A phenylalanine on a helix, with a lysine next door, marks this site on a thioesterase from Gammaproteobacteria. The binder was a 116-residue nanobody. All structures and binding effects here were computed, and none was measured.

Target: MVVHQGVAHPNMCDIMGHMTTRYYVAMFDDASYHFLFKAFGWAGDHAQTEGVGWADVKHVIDYADEVGAGDLLEISAQLEKIGGKSLTVSYSMFNISRNNLAATLQSTSVYFDLTARKAIPITDAMRDQASTYLAPASP

Starting nanobody: EVQLVESGGGLVQAGGSLRLSCAASGSGLRIIEMGWYRQAPGKQRVVVASITSGGKTTYSNSVKGRFTISRDNAKNTVYLQMNSLKPEDTAVYYCWLMGDGFPLYWGQGTQVTVSS

Predicted complex (target, then binder):
Amino acid sequence: MVVHQGVAHPNMCDIMGHMTTRYYVAMFDDASYHFLFKAFGWAGDHAQTEGVGWADVKHVIDYADEVGAGDLLEISAQLEKIGGKSLTVSYSMFNISRNNLAATLQSTSVYFDLTARKAIPITDAMRDQASTYLAPASP
Amino acid sequence: EVQLVESGGGLVQAGGSLRLSCAASGSGLRIIEMGWYRQAPGKQRVVVASITSGGKTTYSNSVKGRFTISRDNAKNTVYLQMNSLKPEDTAVYYCWLMGDGFPLYWGQGTQVTVSS
Repeated sequence: MVVHQGVAHPNMCDIMGHMTTRYYVAMFDDASYHFLFKAFGWAGDHAQTEGVGWADVKHVIDYADEVGAGDLLEISAQLEKIGGKSLTVSYSMFNISRNNLAATLQSTSVYFDLTARKAIPITDAMRDQASTYLAPASP
Repeated sequence: EVQLVESGGGLVQAGGSLRLSCAASGSGLRIIEMGWYRQAPGKQRVVVASITSGGKTTYSNSVKGRFTISRDNAKNTVYLQMNSLKPEDTAVYYCWLMGDGFPLYWGQGTQVTVSS
């Protein structure tokens, strides 16, 4: 599912006109907020009202191609796994302007009690809701 | 400013139907996606349905086959047709909107109560 659309503005690019890695990460981070809202109804107000959130544990980013100033980008998300307390999501950044894959992110995060400062179980209700987005099992 | 106004909530018997509407108004924000979430007291927020500007729909498993989301692009209005309602569907239903640049907005909600 599409979770972000963006442009590589010139101010995101180095002197050679290539988008720097921090903006790949920034766009993936934006995409993750939209994914978490669609999958779990979670937004930043939950951190303040209910004391729960998602803590990033691991990011694996593969940079497949350069992004130039003015290129149009689209990020899609795939829910790969729901663990007991953890979530694994794959993001693909596609360069629409160049018709190629720009980068991928595999993200692992944990459901987190912000007051107790510890990971907590993903509830059965959360699993049922997010199962809509889970990749089907391989045939 | 973007404003979302929900309507169509109320009390209904189990097995009944309701139709929610949500009208979006405000400055020239381009709408990417609209949808509905619900929240019962003491429960987590659950996104139940969404529809993109291109008409692609997504439903949670708990409402799939019973609820239908639709939109009127000319009126910037989204509708949720809720059929075969169950007591478990009792919640405040909030319309939400994702705009260009991905800002997220939601309204004040409309109460839906399903009696057994």

Numbering runs sequentially along each chain, not by an antibody scheme. At the start, the nanobody's Tyr37, Val47, Trp96 and Leu104 gathered around that phenylalanine, target Phe37. Binder Glu33 and Arg45 formed salt bridges with target Lys38 and Asp45, respectively.

When S50F was introduced into CDR2, binding was predicted to weaken. The small serine had only grazed target Lys38, and the mutant could not be placed reliably on the target, so contacts did not explain the loss.

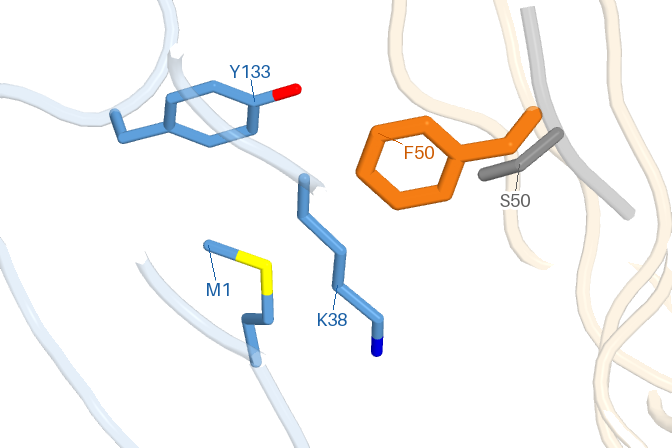
S50F near target Met1, Lys38 and Tyr133, with the old side chain gray, the new one orange and the target's residues blue. In every panel, a dashed line is a polar contact in that particular model; some don't hold up in repeat predictions, and the text doesn't count them.

The E33T+Y59R+F102N mutant was expected to bind more weakly than the starting design. Glu33 had paired with target Lys38, Tyr59 had brushed Thr132, and Phe102 had lain against Val3, His4, Gln5 and His34. No dependable pose emerged. Losing the charge or the Phe102 ring may have hurt, but their effects could not be separated.

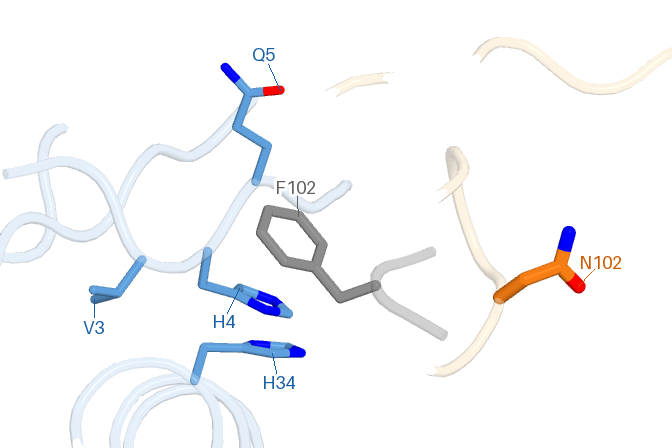
F102N laid onto the earlier pose, with target Val3, His4, Gln5 and His34.

With E33G+Y59F+L104M, the modelled complex was weaker, and its arrangement uncertain. Glycine removed the acid facing target Lys38, position 59 lost its hydroxyl, and flexible methionine replaced the leucine against target Phe37. Any of these could have contributed.

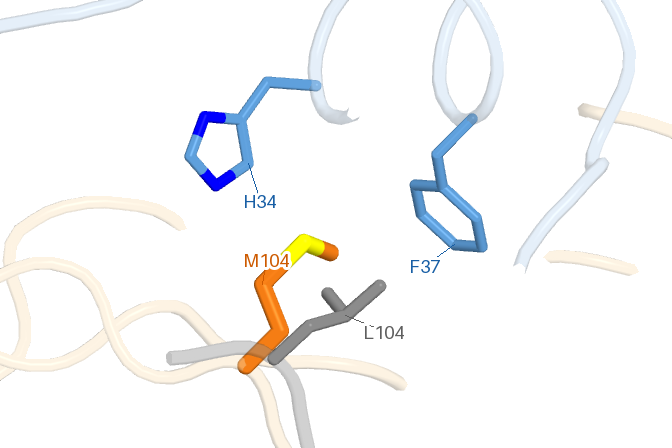
L104M laid onto the earlier pose, beside target His34 and Phe37.

The lone CDR3 replacement L104V reduced predicted affinity. Valine is one carbon shorter than leucine and perhaps reached target Phe37 less well, though there was no trustworthy pose to check.

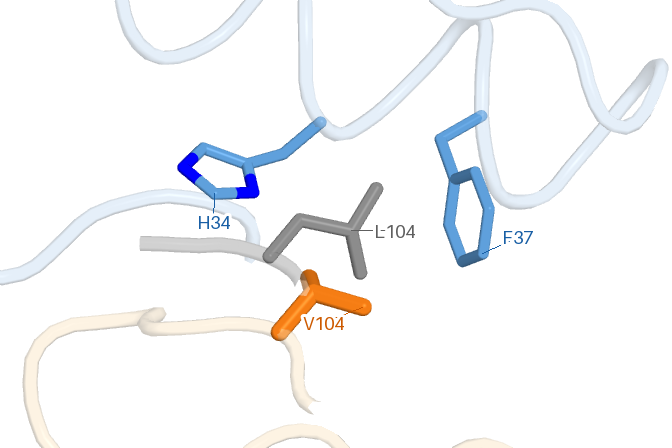
L104V beside target His34 and Phe37.

With L104Q in place, computed binding was also weaker than for the starting design. The new contacts were unresolved, but a polar amide would plausibly suit the ring of target Phe37 less than leucine's hydrocarbon did.

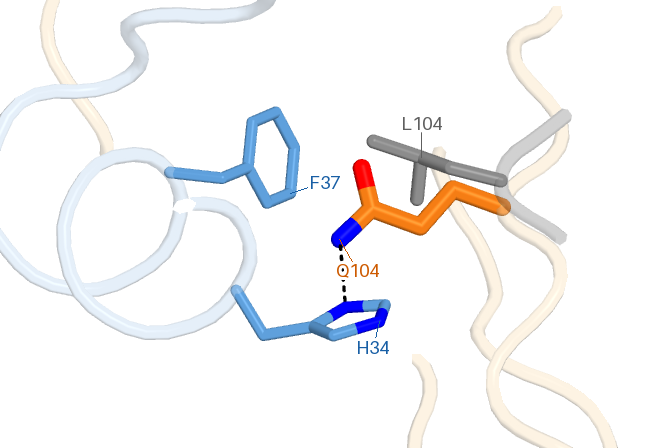
L104Q beside target His34 and Phe37.

Introducing I32T into CDR1 was predicted to weaken binding. Isoleucine had only skimmed target Gln5, and the smaller, more polar threonine gave no reliable pose, leaving the cause unclear.

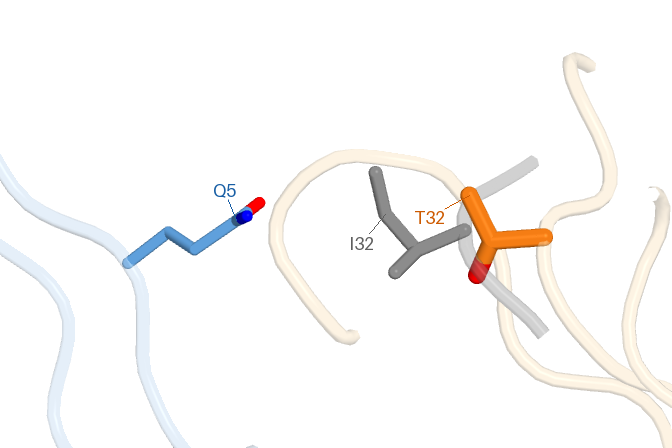
I32T near target Gln5.

The S50N mutant was expected to bind more weakly than the starting design. It put a larger polar group near target Lys38, but no settled structure showed why that mattered.

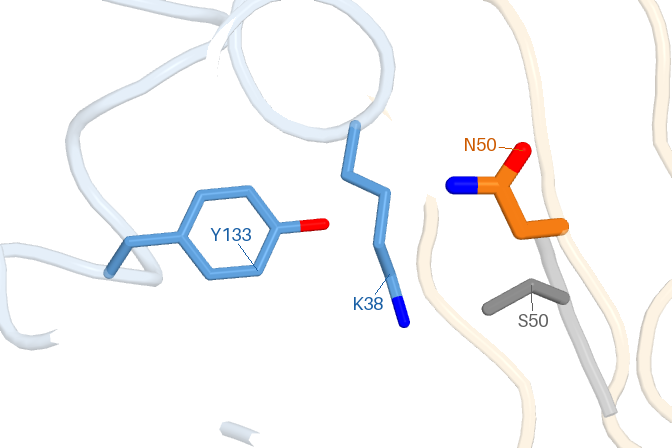
S50N near target Lys38 and Tyr133.

When F102Y added a hydroxyl in CDR3, the modelled complex was tighter, and this became the best design so far. Oddly, tyrosine gave up phenylalanine's broad packing and merely brushed target His34, while binder Arg45 lost its contact with His46. However, binder Ile32 settled against target Gln5, and Gly101 formed a backbone-to-backbone hydrogen bond with the same residue. The gain may have come from the loops resettling.

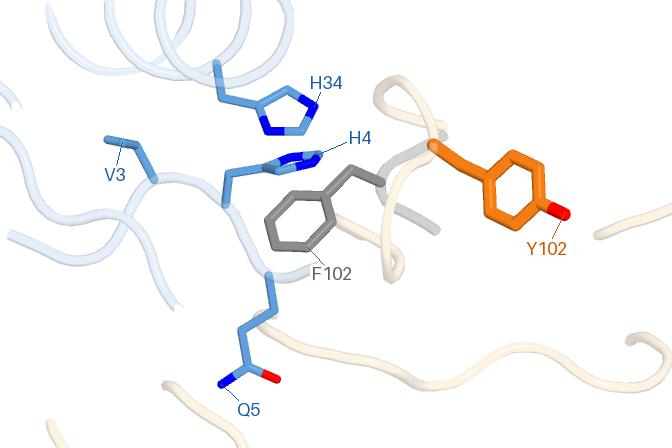
F102Y with target Val3, His4, Gln5 and His34.

On that new background, the replacement P103N sharply reduced predicted affinity. Pro103 had no lasting contact with the target, and the mutant could not be positioned with confidence. An effect on CDR3 shape was possible, but contacts offered no explanation.

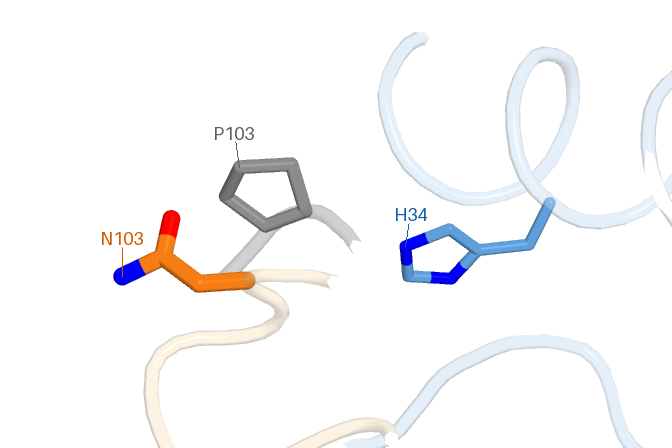
P103N laid onto the earlier pose, near target His34.

With S50F+M98I+L104I in place, predicted binding was far stronger than for the best design so far, and all three were carried forward. Phe50 rested against target Met1, Lys38 and Tyr133, a surface serine had hardly reached. Ile98 traded methionine's packing against target Val3 and His34 for light touches on His34 and Lys38, while Ile104 kept leucine's contacts with His34 and Phe37. Binder Tyr102 now lay along target Val3, His4 and Gln5, and the Gly101 hydrogen bond disappeared.

The extra packing at position 50 looked useful, yet S50F alone had fared worse in the starting design. Its value probably depended on the surrounding residues, and no single replacement could take the credit.

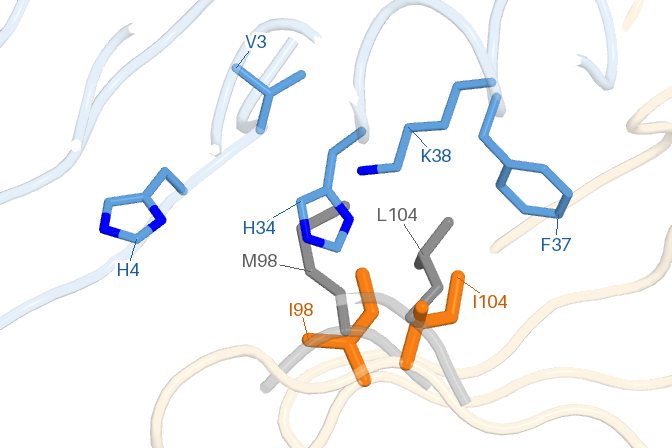
L104I and M98I with target Val3, His4, His34, Phe37 and Lys38.

Introducing I32N+Y102F+I104L was predicted to weaken binding. Asn32 swapped packing against target Gln5 for a hydrogen bond. Phe102 picked up target Val2 but lost tyrosine's hydrogen bond to the His4 backbone, and Leu104 held Phe37 without His34. Binder Gln44 also gained a contact with target His46, but together the losses apparently outweighed the gains.

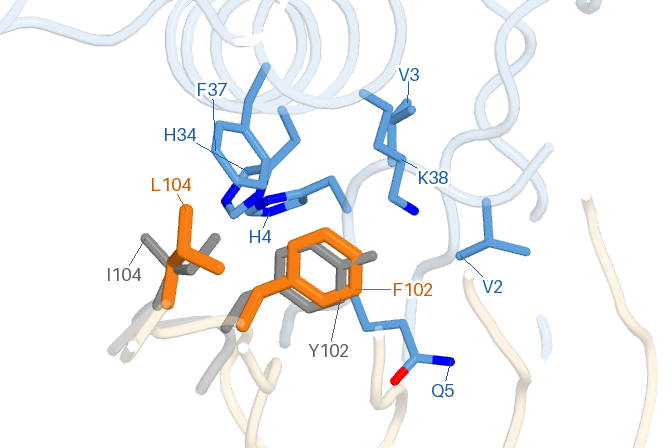
Y102F and I104L with target Val2 through Gln5, His34, Phe37 and Lys38.

The P103R mutant was expected to bind more tightly than the best design so far, and it was kept. Neither proline nor arginine touched the target consistently, so contacts did not explain the gain. Simply removing proline seemed an insufficient reason, since asparagine had fared badly here in an earlier background.

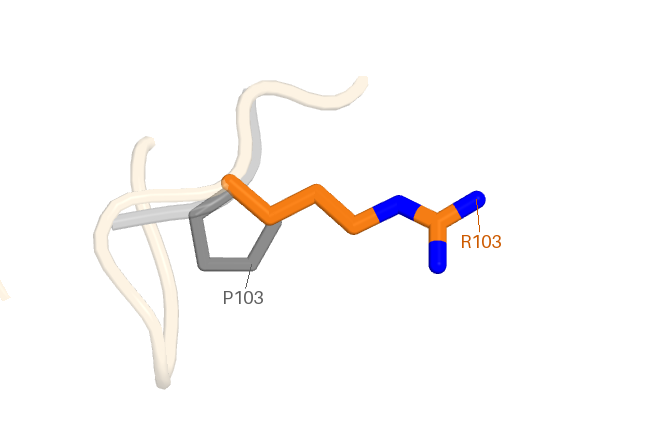
P103R, with no target residue close enough to be drawn.

With I32L, the modelled complex was about as tight as before, so Ile32 stayed. Leucine made lighter contact with target Gln5, while binder Tyr102 gained packing against target Val2, perhaps an even trade.

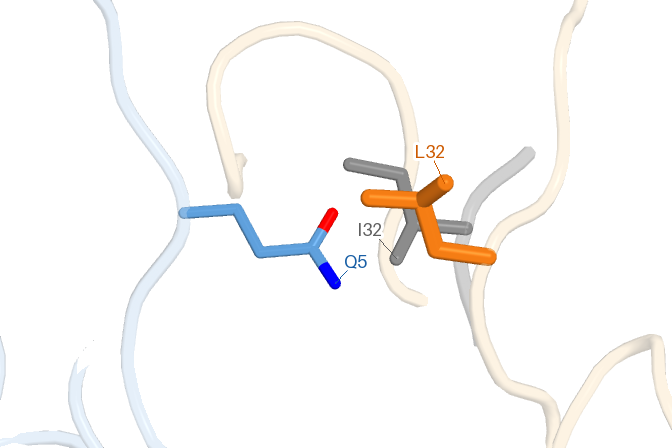
I32L near target Gln5.

The replacements E33Q+Y102R+I104V greatly reduced predicted affinity and left no credible pose. They removed the charge paired with target Lys38, exchanged the ring along the target's first strand for a flexible cation, and shortened the side chain against His34 and Phe37. Each was a plausible cost.

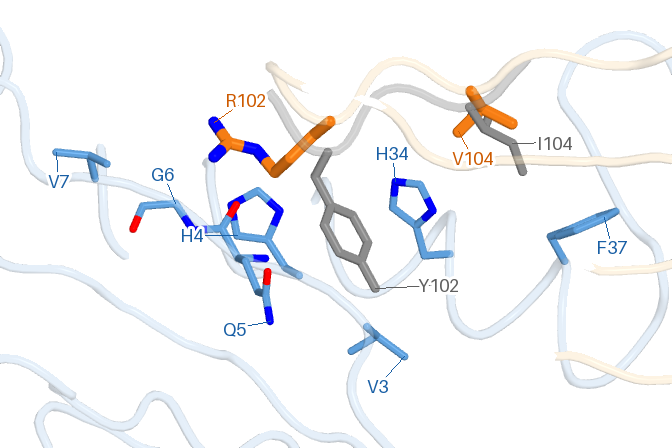
Y102R and I104V laid onto the earlier pose, with target Val3 through Val7, His34 and Phe37.

With W96Y in CDR3, computed binding was far weaker than for the best design so far. Tryptophan had pressed against target Phe37. The mutant's placement was uncertain, but tyrosine's smaller ring may have covered that residue less well.

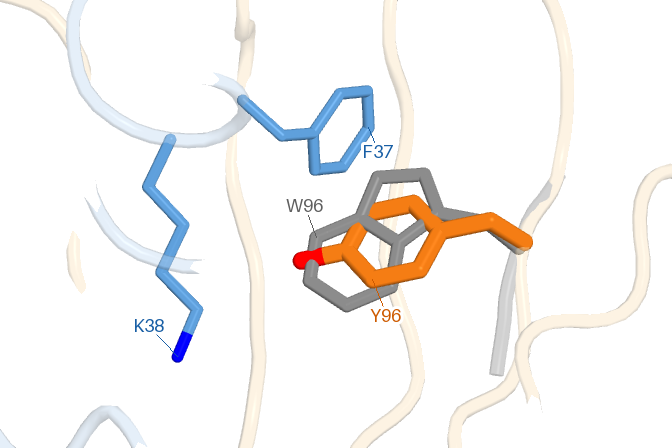
W96Y laid onto the earlier pose, beside target Phe37 and Lys38.

The best design overall carried S50F+M98I+F102Y+P103R+L104I. It was predicted to bind far better than the start, with moderate confidence in its modelled interface.

Final nanobody: EVQLVESGGGLVQAGGSLRLSCAASGSGLRIIEMGWYRQAPGKQRVVVAFITSGGKTTYSNSVKGRFTISRDNAKNTVYLQMNSLKPEDTAVYYCWLIGDGYRIYWGQGTQVTVSS

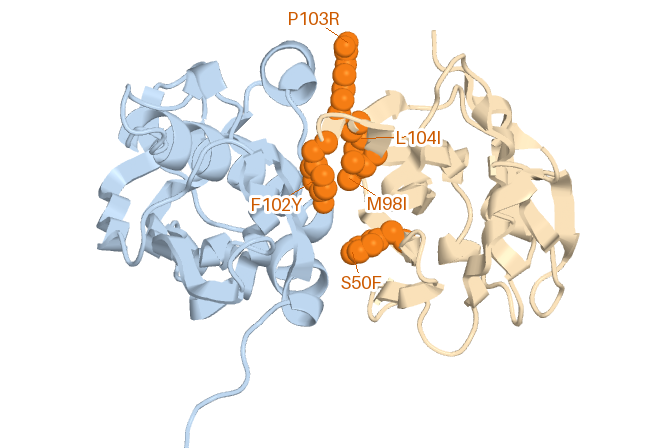
The final complex, with the target pale blue, the binder pale orange and side chains that differ from the start as orange spheres.

For this target, the predictions favored a hydrophobic cradle around Phe37: a large tryptophan at binder position 96 and isoleucine at 104, alongside framework Tyr37, Val47 and Trp106. They preferred tyrosine at 102, where it ultimately spanned the target's first strand and His34 and hydrogen-bonded to the Val2 backbone. Binder Phe50, against target Met1 and Lys38, was favored in the company of Ile98, Tyr102 and Ile104. Position 32 accepted isoleucine or leucine near target Gln5, and Arg103 helped for reasons the contacts did not reveal.

The salt bridges from binder Glu33 to target Lys38 and from Arg45 to Asp45 persisted, although neither was tested alone. The predictions argued against valine or glutamine at 104, tyrosine at 96, threonine at 32, asparagine at 50 or 103, and combinations that removed the acid at 33 or the aromatic ring at 102.